Binder design against an Rrf2 family transcriptional regulator

Target, a regulator from the Terrabacteria group: MTSELTVAIHAAVYLAHKNAPQSSDELAVNICTHPVRVRKIMAALCRAGIAVSQEGSEGGYRLCRSPQAITLRQIAEALNVALVESKWQSGDPEMSCLVASGMAREMDKIYRSLNEQCLESLDRLTLWDLLQDLFISQPENIIMKKKEELIHENLR

Starting binder: DEELEEMMEELEEEGNEDTDLAIDILEQLPPSEDVSQAYELIDEYIFNEDEEVKAKLWKKIKALVAKAYKAFKASQ

Computed backbone of the complex, before any changes:
């Protein structure tokens, strides 16, 4: 299930963009999911030290680190999700045929290797990269955004 | 839809307490009191530390999701 990773990355990018605490309700509106899912995901990011929760009426979530310092790999690891996996295992460890009894272990090695390759790809992407891709791909919007963002310290 | 039915079958497997799967199903169902109540119980489940309470909550969650799913299928 990859919905957790999508929600987590989306939430983190939005927090980086707003540069102010956001509630689970506010995040849920932007992500188009239920606040319960947001709270579950944000708890994982908080446990990993990527985000912090502030209490009170003006509380909410915010990032603990600069968007340039948060990789998508760090988010995936905070969720402890496998990007490539199979719930079903072939064969039977009790069988005498080594193909029948051993292929599940070989497939586990293959899946771990594929998952690490996925994580290596995510390690090359930061929240900042996603923000730039969202906003820089429209040059006219970038000019307008720079004028507005200079006051708000969005470049921290 | 066949994907939603497979998800319901997976949710009902013994020992499965996958809240993400439950939420994925609920997001595909029309709004209802059963859906709203299921979300409330999922929220309570996620942050509860008592495993006996969590097991009771999970049983109720599955029942509510199944009830909402049946109502949705009946309306098709």
């Amino acid at each position: 299930m990859t919905s957790e990773l999508t929600v987590a990355i989306h939430a983190a990018v939005y927090l980086a963009h707003k540069n102010a605490p956001q509630s689970s309700d506010e995040l849920a509106v932007n992500i188009c999911t239920h606040p319960v899912r947001v709270r579950k995901i944000m708890a994982a990011l908080c446990r990993a030290g990527i985000a912090v929760s502030q209490e009170g009426s003006e509380g909410g979530y915010r990032l603990c680190r600069s968007p340039q310092a948060i990789t998508l790999r760090q988010i995936a690891e905070a969720l402890n999700v496998a990007l490539v996996e199979s719930k079903w295992q072939s064969g039977d460890p009790e069988m005498s045929c080594l193909v029948a009894s051993g292929m599940a272990r070989e497939m586990d090695k293959i899946y771990r290797s594929l998952n690490e390759q996925c994580l290596e790809s995510l390690d090359r992407l930061t929240l900042w990269d996603l923000l730039q891709d969202l906003f820089i791909s429209q040059p006219e919007n970038i000019i307008m955004k720079k004028k507005e963002e200079l006051i708000h310290e969005n470049l921290r | 839809d066949e994907e939603l039915e497979e998800m319901m079958e997976e949710l009902e497997e013994e020992g499965n307490e996958d809240t993400d799967l439950a939420i994925d199903i609920l997001e595909q169902l029309p709004p209802s009191e059963d859906v709203s109540q299921a979300y409330e119980l999922i929220d309570e489940y996620i942050f509860n530390e008592d495993e006996e309470v969590k097991a009771k909550l999970w049983k109720k969650i599955k029942a509510l999701v199944a009830k909402a799913y049946k109502a949705f299928k009946a309306s098709q």

All structures and binding effects here are computed, not measured.

Problem: Is binding impaired by Y39F, in the binder's third helix?

Solution: No, it's predicted to be preserved. Phe39 rests against the target's His34 just as Tyr39 does, so the hydroxyl seems dispensable. The starting design remains the current lead.

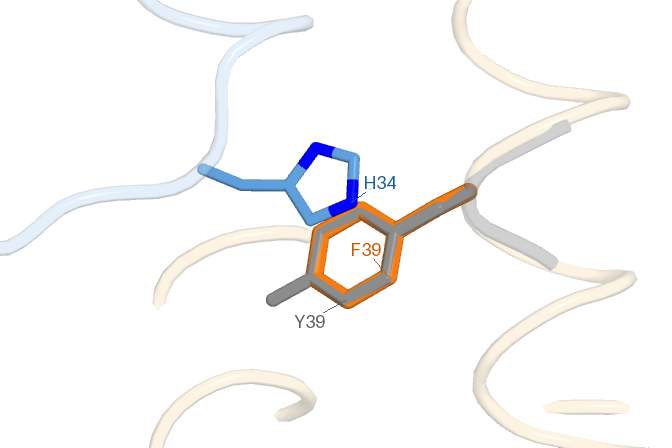
Y39F beside the target's His34, with the old side chain gray, the new one orange and target residues blue. Here and below, any dashes link polar atoms that lie close in one sampled model; only those that persist from model to model count as bonds in the text.

Problem: Is binding better after I23R/E27F, in the second helix, or not?

Solution: Not. It's predicted to be far worse. In the current lead, Ile23 lies against the target's Arg37, while Glu27 forms a salt bridge with that arginine and a hydrogen bond to the target's Thr33. The variant has no reliable pose, and this pair cannot separate the swaps' effects.

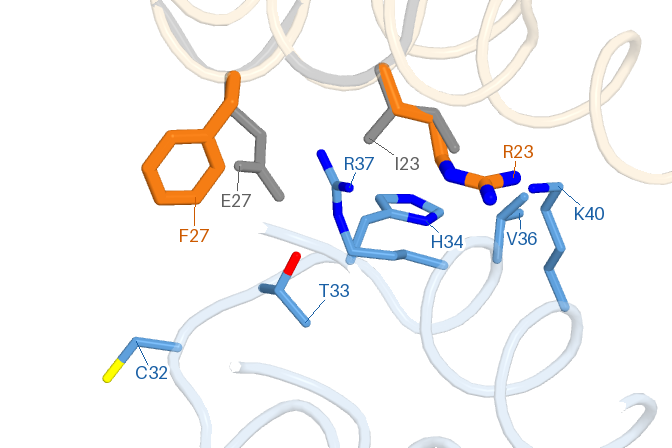
I23R/E27F overlaid on the earlier pose, with target residues Thr33, His34 and Arg37.

Problem: Would the binder bind better or worse after K60Q, in the fourth helix?

Solution: Neither, the prediction is similar. Neither lysine nor glutamine here makes lasting contact with the target, and the swap is not kept.

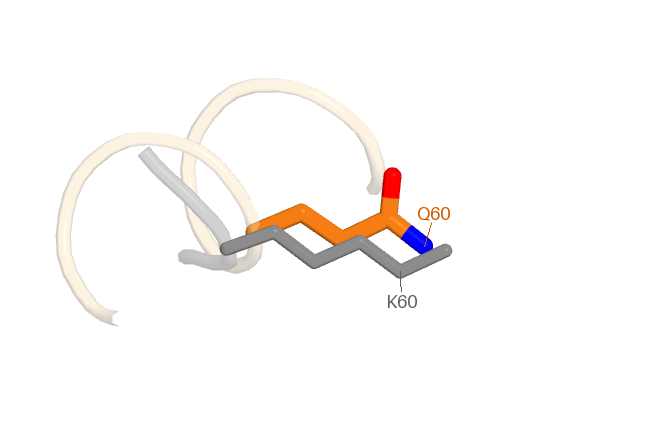
K60Q, with no target residue close enough to draw.

Problem: What does T19D, in the second helix, do to affinity for the target?

Solution: Raises it, by prediction. Thr19 only grazes the target's Lys40, whereas Asp19 forms a salt bridge with it, and the binder's Asp20 gains a backbone hydrogen bond with the target's Arg37. These gains apparently outweigh placing another negative charge near the target's Glu4. This variant becomes the current lead.

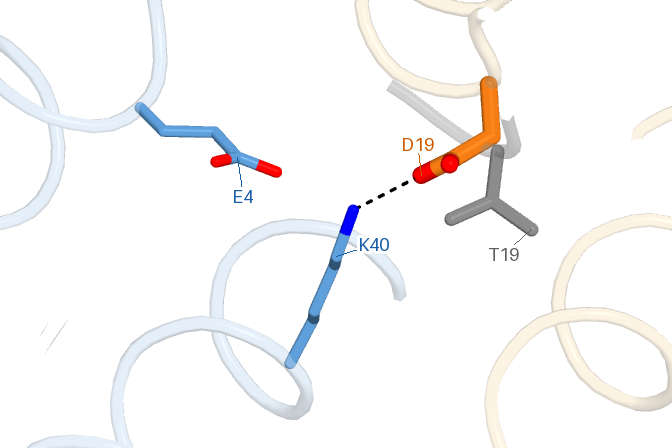
T19D with the target's Glu4 and Lys40.

Problem: Is binding impaired by I23D?

Solution: Yes, it's predicted to be impaired. Ile23 sits against the target's Val36 and Arg37. Asp23 still touches Arg37 and pairs with the target's Lys40, but loses Val36. The binder's Asp20 also trades its bonds with Arg37 for a salt bridge to Lys40. Extra charge seems a poor substitute for nonpolar packing here, so Ile23 stays.

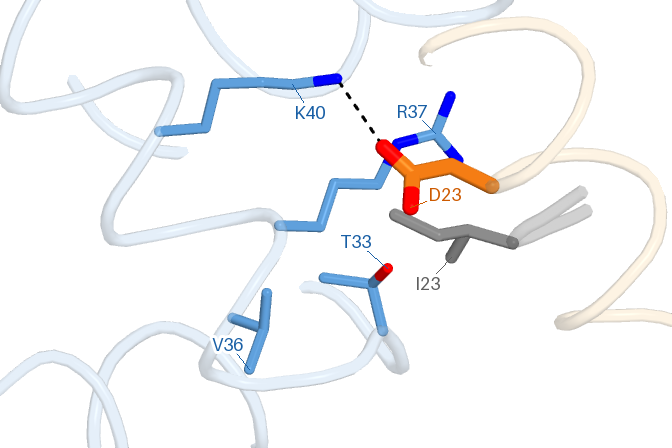
I23D with the target's Val36, Arg37 and Lys40.

Problem: Is binding better after A66L, in the fourth helix, or not?

Solution: Not better; predicted binding is about the same. Even the longer leucine finds no consistent contact with the target, and Ala66 stays.

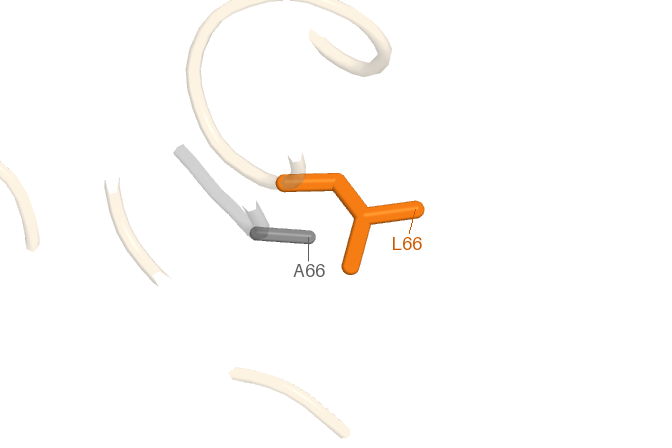
A66L, with no target residue within drawing range.

Problem: Would the binder bind better or worse after D43W, in the third helix?

Solution: Far worse, the prediction says. Asp43 touches the target's Val36 and forms a salt bridge with its Arg39. Trp43 lies against both but is uncharged, so the lost salt bridge is a likely cause, perhaps compounded by bulk.

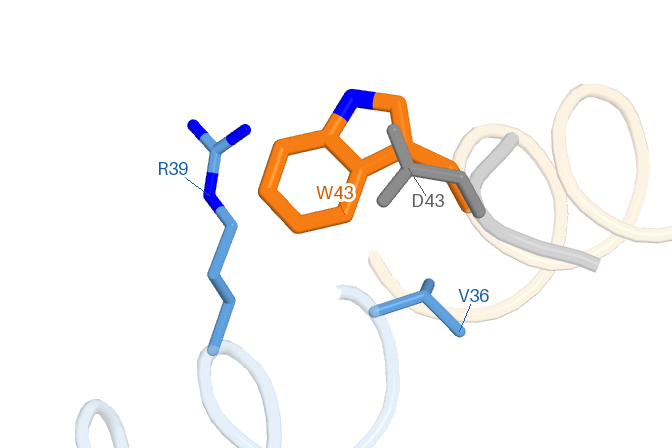
D43W with the target's Val36 and Arg39.

Problem: What does D43E do to affinity?

Solution: Raises the predicted affinity. Glu43 keeps the salt bridge and the contact with the target's Val36, and now also packs against the target's Arg39. Its extra methylene probably lets it lie along the arginine while pairing charges. The current lead now carries T19D/D43E.

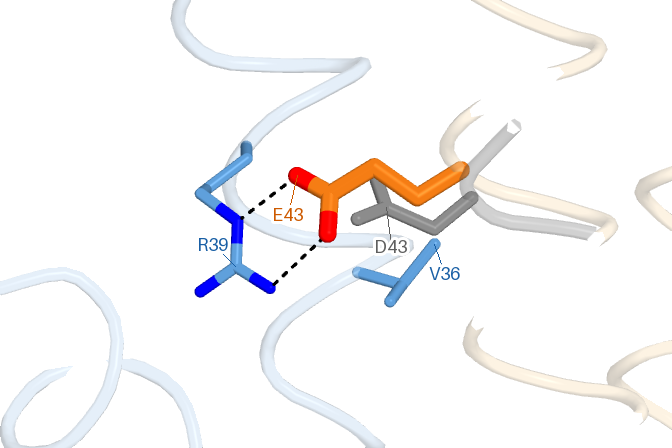
D43E with the target's Val36 and Arg39.

Problem: Is binding impaired by Y39H/I46W, both in the third helix?

Solution: Yes, severely, in the prediction. His39 keeps tyrosine's contact with the target's His34 and adds a hydrogen bond to it. Where Ile46 touches the target's Lys40, Trp46 also reaches its Val36 and Arg37. These added contacts don't explain the decline, and neither swap can be singled out.

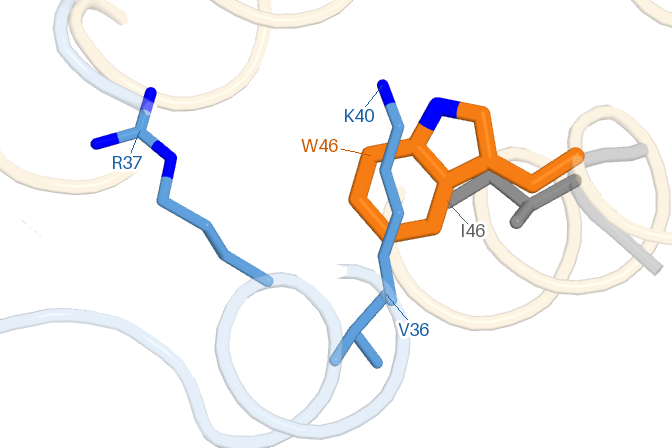
I46W with the target's Val36, Arg37 and Lys40.

Problem: Is binding better after E43L, or not?

Solution: Not. It's computed to be worse. Leu43 still meets the target's Val36 but loses both the packing and the salt bridge with its Arg39. A salt bridge appears between the binder's Glu10 and the target's Lys87, apparently without making up the difference. Glu43 stays.

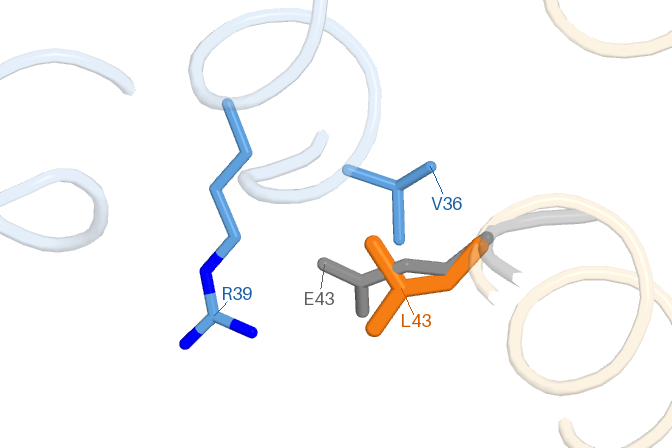
E43L with the target's Val36 and Arg39.

Problem: Would the binder bind better or worse after I46V?

Solution: Neither, it should be similar by prediction. Valine, one carbon smaller, still rests on the target's Lys40, and the binder's Asp24 picks up a hydrogen bond to the target's Ser3. Either branched side chain seems adequate, and the current lead keeps Ile46.

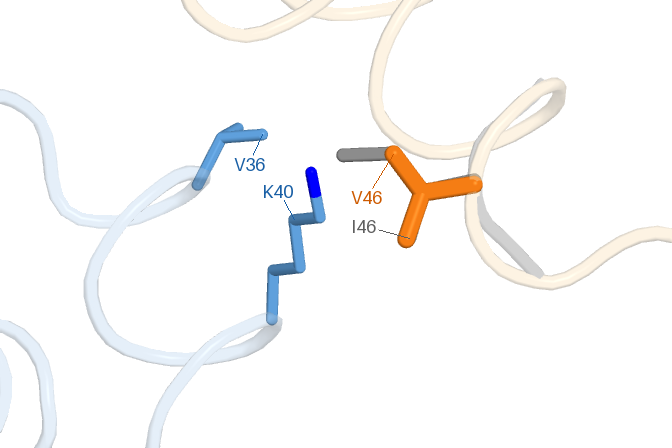
I46V with the target's Val36 and Lys40.

Problem: What does D20H, in the second helix, do to affinity?

Solution: Reduces it, as modelled. Asp20 sits against the target's like-charged Glu4, but has a salt bridge and a backbone hydrogen bond with the target's Arg37. His20 gives up Arg37 to pack and hydrogen-bond with the target's Glu4 and Lys40. The larger ring may fit poorly, though the contacts leave the cause open.

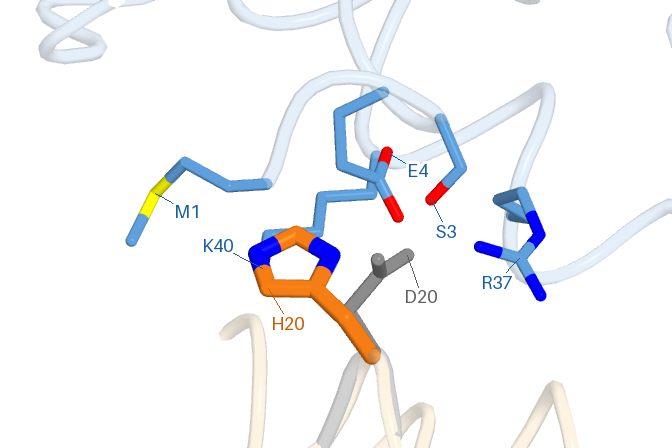
D20H with the target's Glu4, Arg37 and Lys40.

Problem: Is binding impaired by I23R alone?

Solution: Yes, it's predicted to be badly impaired, with no dependable pose. A long, positive side chain replaces the isoleucine lying against the target's Arg37, so repulsion and crowding are plausible. This swap could by itself account for the I23R/E27F result.

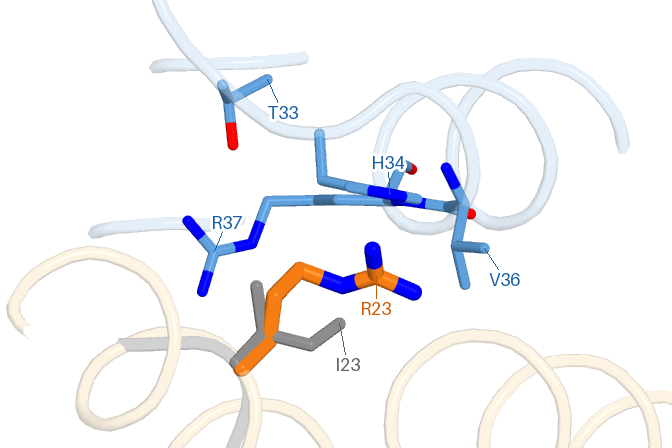
I23R overlaid on the earlier pose, with the target's Val36 and Arg37.

Problem: Is binding better after D24W/I46Y, in the second and third helices, or not?

Solution: Not. The prediction is much worse. Asp24 has a salt bridge with the target's Arg37, which Trp24 only brushes. Tyr46 keeps contact with the target's Lys40 and adds its Val36. The lost charge pair and the bulk at position 46 are both suspects.

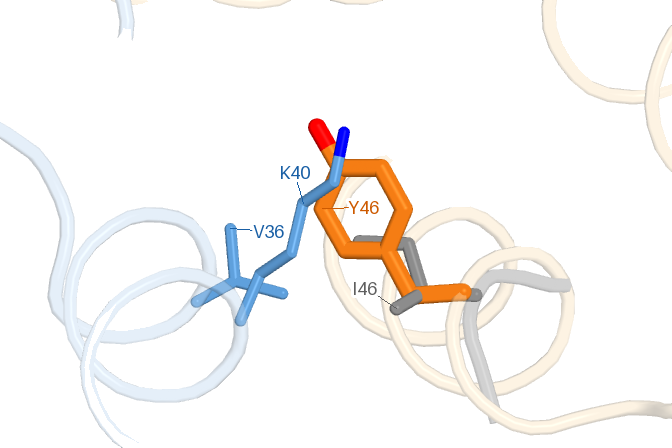
I46Y with the target's Val36 and Lys40.

Problem: Would the binder bind better or worse after D20G/E27K?

Solution: Far worse, by prediction. Both binder residues lose their salt bridges to the target's Arg37, with Gly20 retaining only the backbone hydrogen bond. Glu27 also hydrogen-bonds to the target's Thr33 and His34 backbone, whereas Lys27 reaches only the backbone of the target's Cys32. Charge reversal near Arg37 may hurt, as may glycine's tendency to loosen helices.

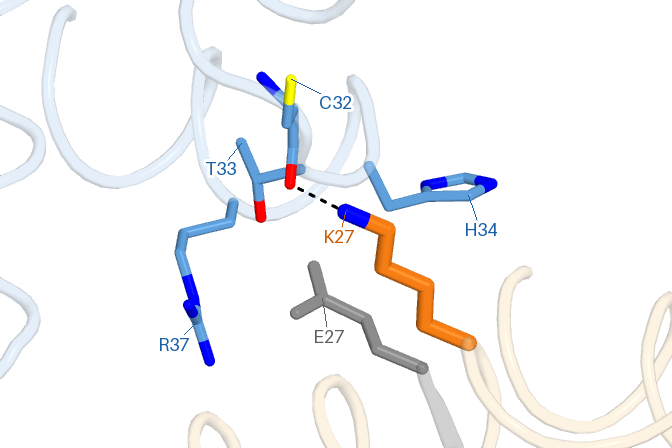
E27K with the target's Cys32, Thr33, His34 and Arg37.

Problem: What does D19Y do to affinity?

Solution: Reduces it sharply, in the prediction. Tyr19 packs against the target's Lys40 and hydrogen-bonds to it, but cannot replace aspartate's salt bridge. Since aspartate also beats threonine here, negative charge appears to be what counts.

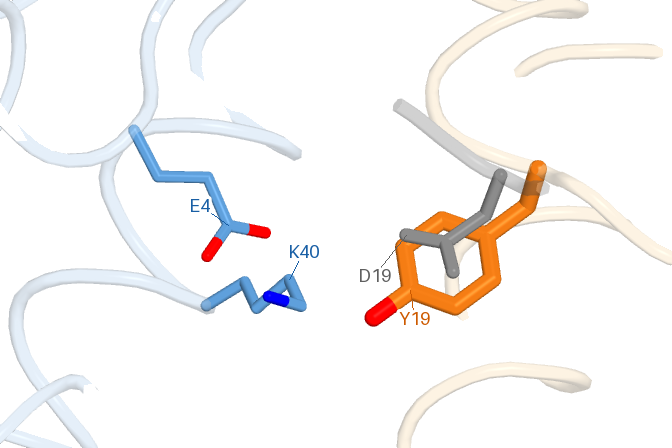
D19Y with the target's Glu4 and Lys40.

Problem: Is binding impaired by Y39Q/F47M, both in the third helix?

Solution: Yes, the modelled loss is large, and the variant's placement is uncertain. In the current lead, Tyr39 rests on the target's His34 and Phe47 on its Ala43. Exchanging both rings for flexible chains may weaken that packing, though their separate contributions are unknown.

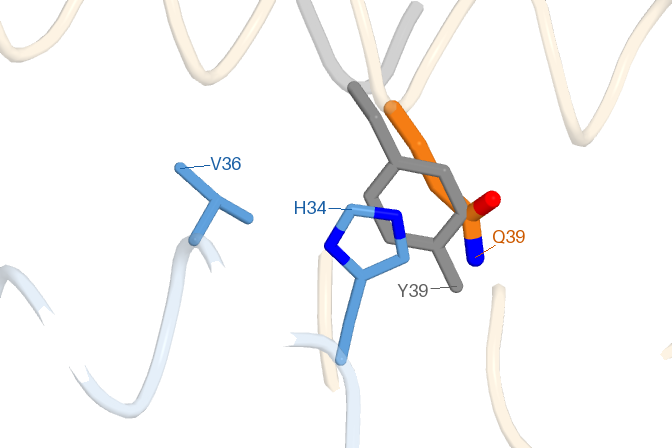
Y39Q with the target's His34 and Val36.

Problem: Is binding better after Y39L/E43F, or not?

Solution: Not. It's predicted to be far worse, without a trustworthy pose. The swaps remove the ring beside the target's His34 and the acid that pairs with its Arg39. The result fits the other uncharged replacements at position 43, but Leu39 may contribute too.

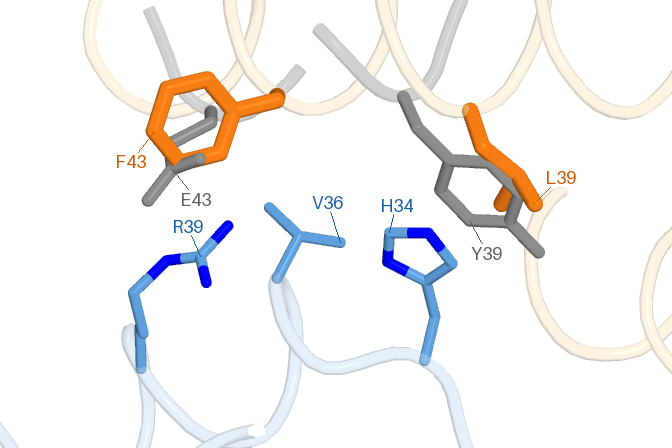
Y39L/E43F with the target's His34, Val36 and Arg39.

Problem: Would the binder bind better or worse after D18S/D20T, in a loop and the adjoining second helix?

Solution: Better, by prediction. Position 18 makes no lasting target contact with either residue. Thr20 gives up aspartate's bonds with the target's Arg37, but removes a like charge beside the target's Glu4 and hydrogen-bonds to its Glu4 and Lys40. The binder's Tyr39 also gains contact with the target's Val36. His20 has the same hydrogen-bond partners yet fares worse, so threonine's smaller size may matter, or Ser18 may help indirectly. Both swaps are kept.

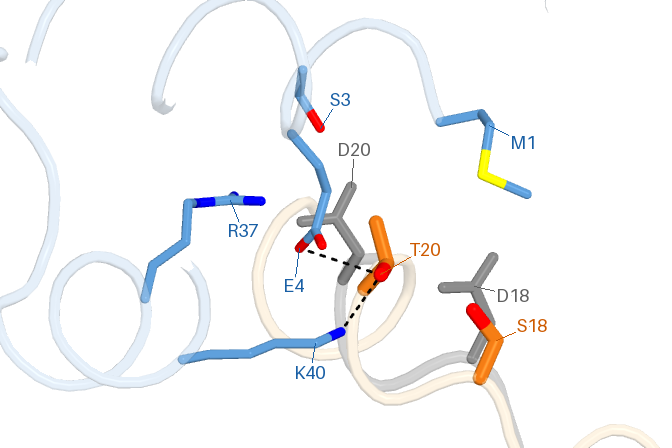
D18S/D20T with the target's Glu4, Arg37 and Lys40.

The best design carries D18S/T19D/D20T/D43E. It is predicted to bind far better than the start, with a confidently modelled interface.

Final binder: DEELEEMMEELEEEGNESDTLAIDILEQLPPSEDVSQAYELIEEYIFNEDEEVKAKLWKKIKALVAKAYKAFKASQ

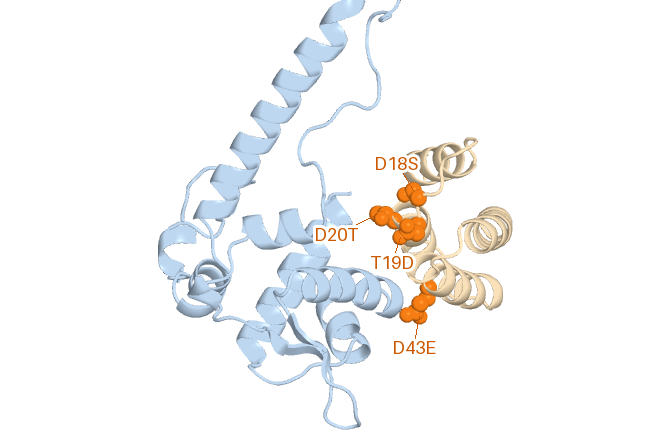
The final complex, with the target pale blue, the binder pale orange and side chains changed from the start as orange spheres.

The predictions favor a binder that meets this target's basic residues with well-placed acids: Asp19 for Lys40, Asp24 and Glu27 for Arg37, and Glu43, in preference to aspartate, for Arg39. Support is firmest at binder positions 19 and 43, since 24 and 27 change only in paired swaps. Small, polar Thr20, alongside Ser18, appears to suit the space by the target's Glu4 and Lys40.

The favored packing comes from the binder's Ile23 against Arg37, tyrosine or phenylalanine at 39 against His34, and isoleucine or valine at 46 against Lys40. The binder's Phe47 covers Ala43 but is never varied alone, and the swaps at 60 and 66 make little difference.

The predictions argue against aspartate or arginine at binder position 23, histidine at 20, and uncharged replacements at 19 or 43. Less conclusively, they disfavor large aromatics at 24 or 46 and lysine at 27, even where a variant touches more of the target.